Our target is a HEPN domain-containing protein.

Target sequence: MTKEADQLLEKAGRAIRAATALLADDDADFAASRAYYAMFYCVQALLIEKGLRFSKHSGAIGAFGAHFAKTGDLDPRYHRWLLDAFDKRQIGDYGIDAVLTQDEVREMIERADILLAETARYLTAPEGD

Starting minibinder: MTVEELIKELPEVLAEAIEEFYDTIPDKGKKPSPRDYEKFLRHVDKLYRIYFRKIEEELEEEQ

The two are predicted to dock like this:
Amino acid sequence: MTKEADQLLEKAGRAIRAATALLADDDADFAASRAYYAMFYCVQALLIEKGLRFSKHSGAIGAFGAHFAKTGDLDPRYHRWLLDAFDKRQIGDYGIDAVLTQDEVREMIERADILLAETARYLTAPEGD
Amino acid sequence: MTVEELIKELPEVLAEAIEEFYDTIPDKGKKPSPRDYEKFLRHVDKLYRIYFRKIEEELEEEQ
């Protein structure tokens, strides 16, 4: 694992801690934003290890799907979780009309934590087993 | 987390929030609006207030 990928996983960890703290203070919209970025940093770490960079979030999300979910390298549910988190982050960013629940954001944080653990395992796993 | 760890983490979280705010420009295709800045500043305010509260709680527990 490169130093840049390792730093991205550290960013993901900080984002999860911040999301957890924000949700405990009933700031569901901002907690959702932190949870999404935790997952996105994991995706960036995976893509950087393949030499890939994207200027748009949608491009990175699509590449994660193509290079890790479709191949079976990672569970395809993570791509669905990332898409769901992306949509919910946009609601939180714009949404006076839509309110994320405590339960919805708690699930996002749990999913981000799982994805971080799986990303770390994947990037440190010995090749060929 | 210790008080020292929280103090060190807060600037990193704030810097990441700033980077993330500007990282959305390629997806949006335009510069942030005044409303975008207002929401961003509320997010930043919430982050540092939460970390200050956690630091104060940790100091009370260390007594």

Every structure and binding outcome here is a computational prediction, and none has been measured.

## Mutant 1

We change the binder by Met1Ser + Glu20Lys + Tyr51Leu, and what follows for predicted binding is severe impairment. No reliable pose emerges. Met1 and Tyr51 only graze the target, whereas Glu20, on helix 1, forms a salt bridge with target Arg34 and hydrogen bonds with Tyr37 and Tyr41. Lysine might repel that arginine, but we cannot separate the three mutations.

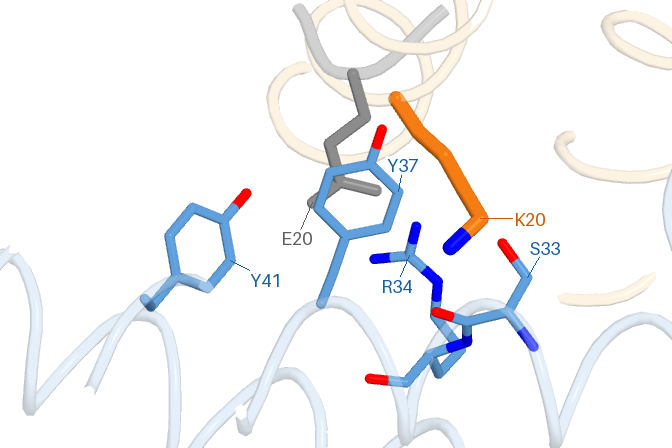
Glu20Lys, overlaid on the earlier pose near target Arg34, Tyr37 and Tyr41, with the old side chain gray, the new one orange and target residues blue. The close-ups each come from a single predicted structure, whose polar contacts are dashed; the text follows the consensus of the predictions, so the two can differ.

## Mutant 2

For Lys46Glu, the prediction flags an affinity loss. Lys46, on helix 2, rests on target Phe30 and pairs with target Asp27. Glutamate keeps only the Phe30 contact, and the binder docks differently, plausibly because two negative charges now repel each other.

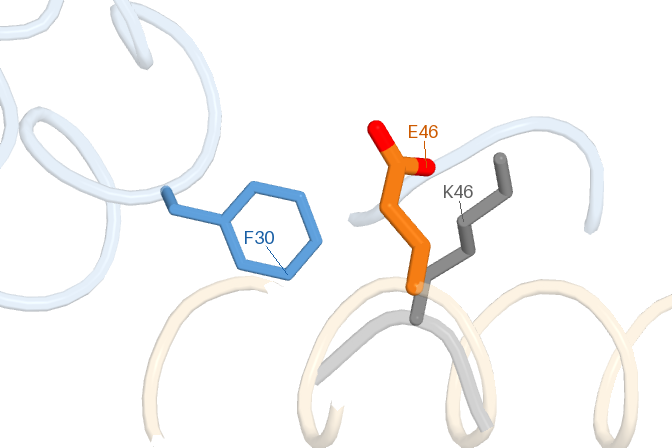
Lys46Glu beside target Phe30, with the old binder overlaid on the new pose.

## Mutant 3

Modelling Glu16Asn suggests much poorer binding. Glu16, on helix 1, lies against target Lys11 and forms a salt bridge with Arg14. Neutral asparagine gives up both and leans on target Tyr41, while the binder's Glu20 and Asp27 lose hydrogen bonds. This basic patch seems to need an acidic partner.

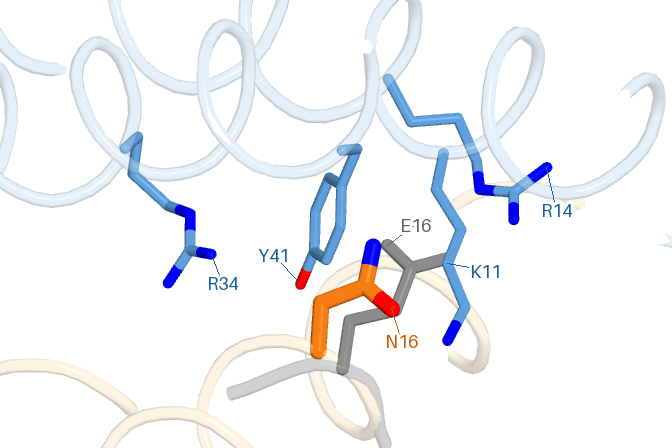
Glu16Asn among target Lys11, Arg14, Arg34 and Tyr41.

## Mutant 4

The Arg35Ala + Lys39Gln + Arg42Val mutant is predicted to bind far less tightly than the best design so far, still our starting sequence. All three sit on helix 2, where position 35 makes no lasting contact either way. Lys39 touches target Phe30 and Asp93 and hydrogen-bonds to the Gly92 backbone; glutamine only brushes Asp93 and its neighbours. Valine loses Arg42's contact with Phe30. The pose shifts, perhaps because the hold on that ring has loosened.

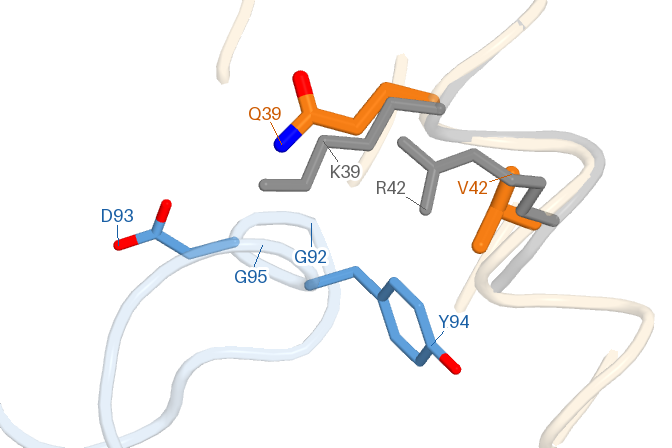
Lys39Gln + Arg42Val near target Gly92, Asp93 and Tyr94, with the old binder overlaid on the new pose.

## Mutant 5

We introduce Glu16Tyr + Glu20Asn + Leu47Ile, and predicted binding is badly impaired. The model finds no convincing pose. We have removed the acids facing target Arg14 and Arg34 and reshaped the side chain against target Leu22. Losing the charge at 16 might alone be enough.

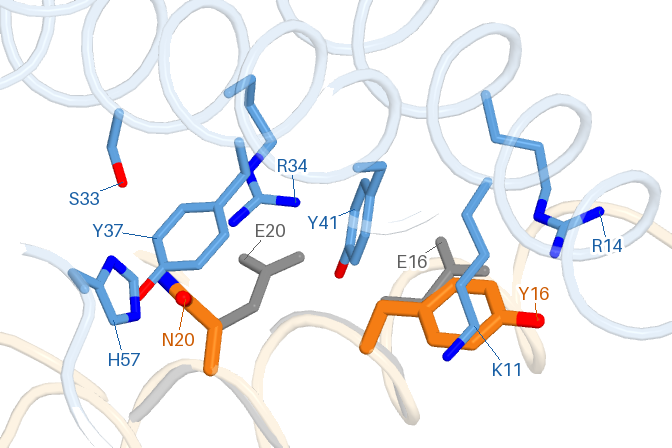
Glu16Tyr + Glu20Asn, overlaid on the earlier pose near target Lys11, Arg14, Arg34 and Tyr41.

## Mutant 6

With Asp27Glu + His43Gln + Arg53Leu, the forecast is an affinity loss. The binder's Asp27, on helix 1, touches target Lys56 and hydrogen-bonds to the His57 backbone; glutamate merely skims Lys56. On helix 2, glutamine preserves His43's contact with target Phe30, but leucine cannot replace Arg53's salt bridge to target Asp25. Either lost polar contact could contribute.

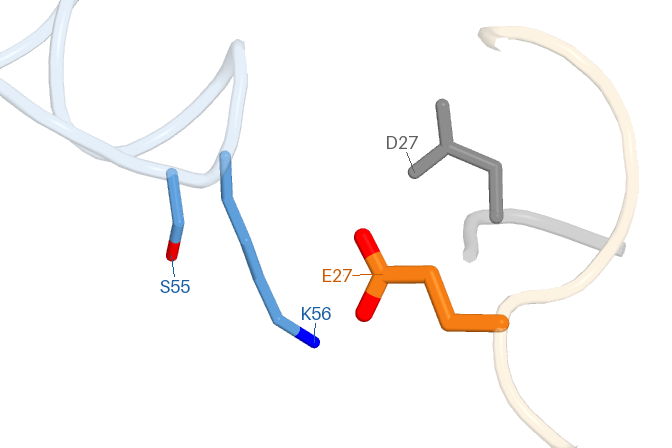
Asp27Glu near target Ser55 and Lys56, with the old binder overlaid on the new pose.

## Mutant 7

Modelling Lys39His suggests better binding. Histidine stays against target Phe30 while giving up lysine's contact with Asp93 and hydrogen bond to Gly92. Its ring may suit the aromatic neighbour, though the contacts alone don't explain the gain. This becomes the best design so far.

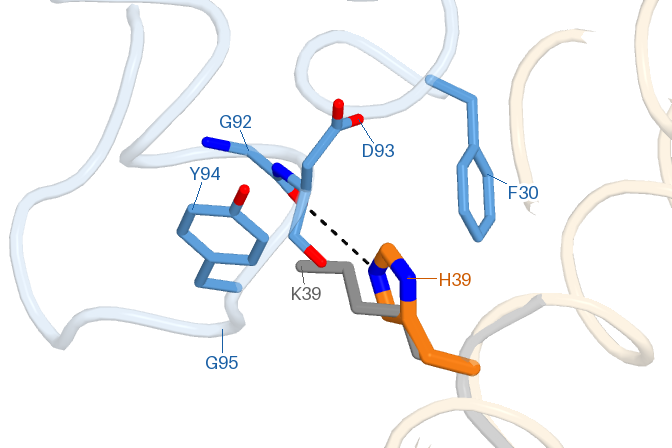
Lys39His beside target Phe30, Gly92 and Asp93.

## Mutant 8

The Met1Val + Glu16Ser + Asp27Ser mutant is expected to bind much less tightly than the best design so far. Position 1 had little contact to lose. Ser16 drops the salt bridge to target Arg14, and Ser27 lets go of target Lys56 and His57. Binder Glu12 picks up Arg14, apparently without compensating.

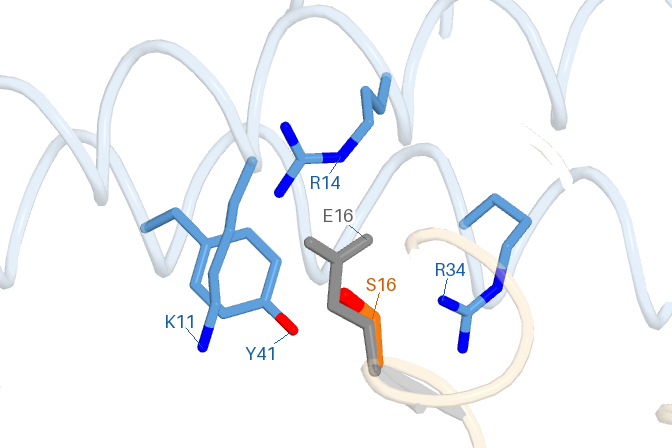
Glu16Ser among target Lys11, Arg14, Arg34 and Tyr41.

## Mutant 9

We alter helix 2 by His43Ile + Ile50Met + Arg53Leu, and the computed result is a large impairment. No pose is trustworthy. Beforehand, His43 touches target Phe30 and Arg34, Ile50 sits against Ala21 and Asp25, and Arg53 pairs with Asp25. A longer methionine might crowd that surface, and leucine removes the charge, but neither is tested alone.

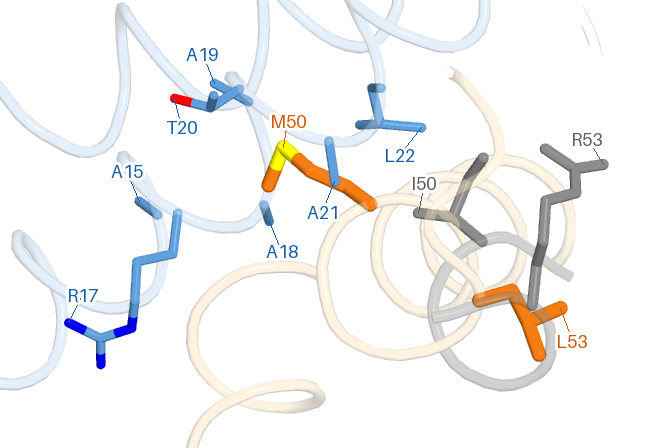
Ile50Met + Arg53Leu, overlaid on the earlier pose near target Ala18, Ala21 and Leu22.

## Mutant 10

For Asp27Glu + Lys46Ala + Ile50Val, the prediction flags an affinity gain. Binder Glu27 makes no lasting contact. Ala46 still touches target Phe30 but surrenders the salt bridge to target Asp27, and binder Arg49 now pairs with both that aspartate and Asp25. Val50 adds target Leu22 to its contacts, and binder Tyr51 settles on target Ala18. Smaller side chains may let helix 2 fit better, though no single mutation can claim the credit. We carry all three forward.

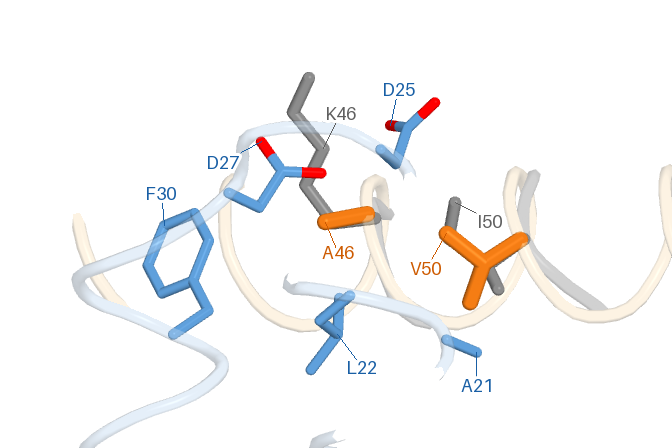
Lys46Ala + Ile50Val facing target Ala21, Leu22, Asp25, Asp27 and Phe30.

## Mutant 11

Modelling Glu12Leu + Ala17Val + Thr24Glu suggests better binding. All three are on helix 1. Leu12 lies against target Arg14, as glutamate did, and Val17 rests on Arg34, which alanine hardly reached. Thr24 only brushed target Tyr37 and Arg89; glutamate hydrogen-bonds to the first and forms a salt bridge with the second. Added packing and charge pairing could both help, and this is now the best design so far.

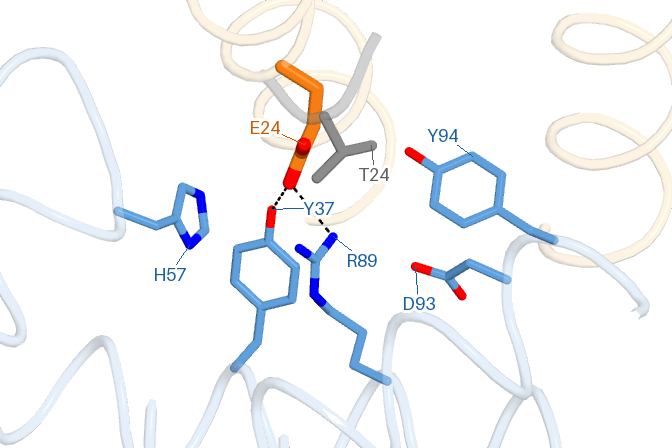
Thr24Glu among target Tyr37, His57 and Arg89.

## Mutant 12

The Arg53Lys mutant is predicted to bind about as tightly as the best design so far. Lysine preserves the salt bridge with target Asp25, so either positive side chain seems to serve. We keep arginine.

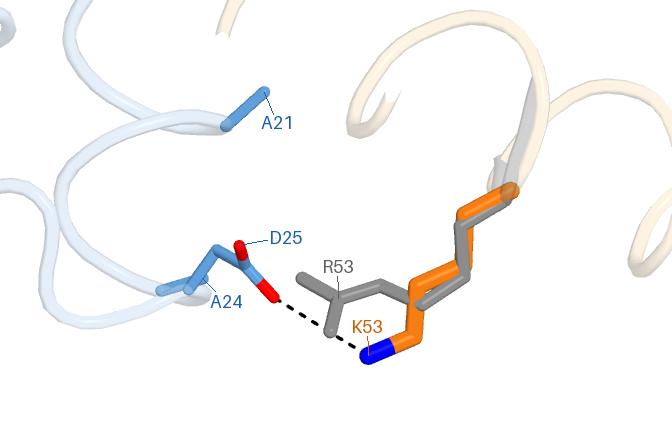
Arg53Lys near target Ala21, Ala24 and Asp25.

## Mutant 13

We make Glu16Asp + Arg35Ala + Lys54Met, with essentially no net effect on predicted binding. Asp16 forms salt bridges with target Lys11 and Arg14. Recall that asparagine, nearly the same size, fared badly, which points to charge mattering more than length. Position 35 stays out of contact, and Met54, on helix 2, rests on target Ala21, which lysine only grazed. None is retained.

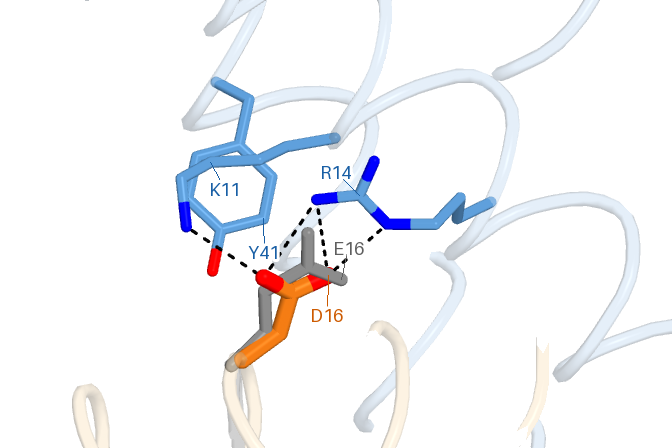
Glu16Asp near target Lys11, Arg14 and Tyr41.

## Mutant 14

With Glu9Gln + Val17Asn + Ala46Phe, the forecast is a large affinity loss. We get no dependable pose. Glutamine removes the charge paired with target Arg17, asparagine makes the contact against Arg34 polar, and phenylalanine adds bulk beside Phe30. Any of these might be responsible.

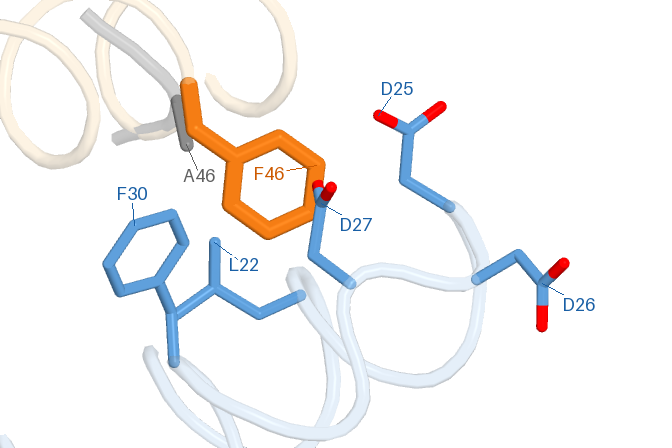
Ala46Phe, overlaid on the earlier pose near target Leu22, Asp27 and Phe30.

## Mutant 15

Modelling Glu20Ser suggests roughly unchanged binding. Serine trades the salt bridge with target Arg34 for a hydrogen bond, keeps touching Tyr37 and loses the bond to Tyr41. So the charge here appears dispensable, at least in this design. Glu20 stays.

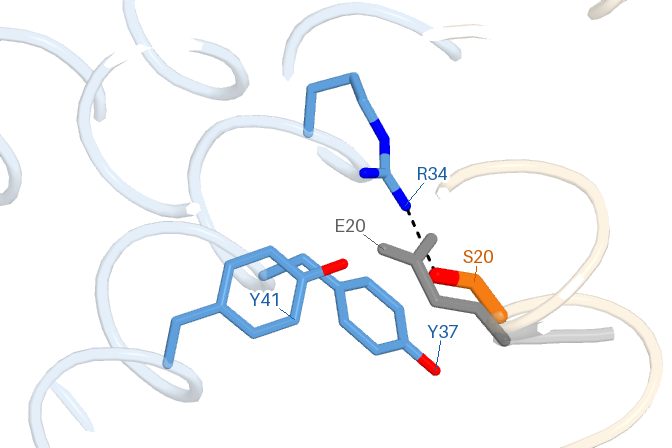
Glu20Ser beside target Arg34, Tyr37 and Tyr41.

## Mutant 16

The Glu20Phe + Glu27Asn + Arg53Ser mutant is expected to bind far less tightly than the best design so far. Its pose is unresolved. Phenylalanine cannot hydrogen-bond to target Arg34 as glutamate and serine do, asparagine shortens the side chain reaching target His57, and Ser53 lacks the charge for Asp25. We cannot apportion the loss.

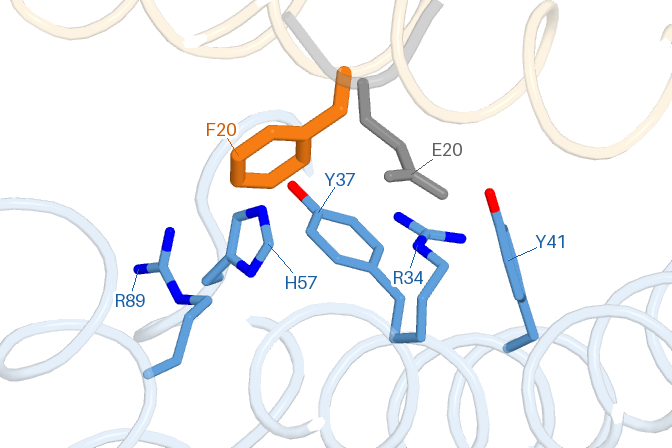
Glu20Phe, overlaid on the earlier pose among target Arg34, Tyr37, Tyr41 and Arg89.

## What the predictions favor

The overall best is mutant 11: MTVEELIKELPLVLAEVIEEFYDEIPEKGKKPSPRDYEHFLRHVDALYRVYFRKIEEELEEEQ

It carries Glu12Leu + Ala17Val + Thr24Glu + Asp27Glu + Lys39His + Lys46Ala + Ile50Val, and is predicted to bind far better than the start, with a confidently modelled interface.

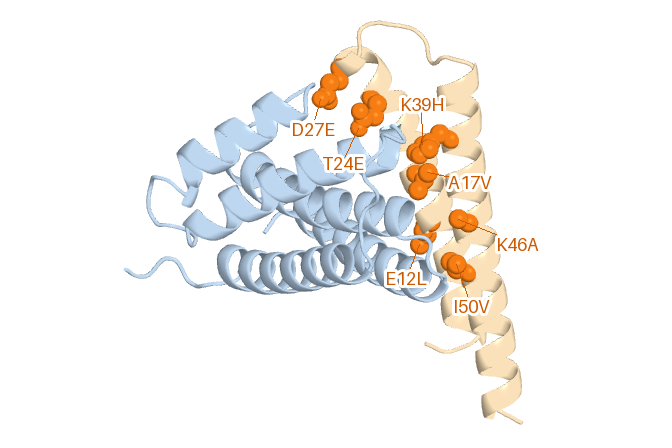
The final complex, with the target pale blue, the binder pale orange and the changed side chains as orange spheres.

On helix 1, the predictions favor acids facing the target's basic residues, most clearly glutamate or aspartate at 16 for Lys11 and Arg14. Glu9, Glu19 and Glu24 pair with target Arg17, Lys11 and Arg89, while Leu12, Val13 and Val17 pack against target arginines. Position 20 accepts glutamate or serine beside Arg34.

On helix 2, they favor His39, with Arg42 and His43, around target Phe30. Small nonpolar residues at 46 and 50 look suitable against target Phe30, Ala21 and Leu22, although they were tested only together. Position 53 takes arginine or lysine for target Asp25.

They argue against a neutral residue at 16 or an acid at 46. With less certainty, since these changes came in groups, avoid removing the charge at 53, adding bulk at 46 or 50, or placing lysine, asparagine or phenylalanine at 20.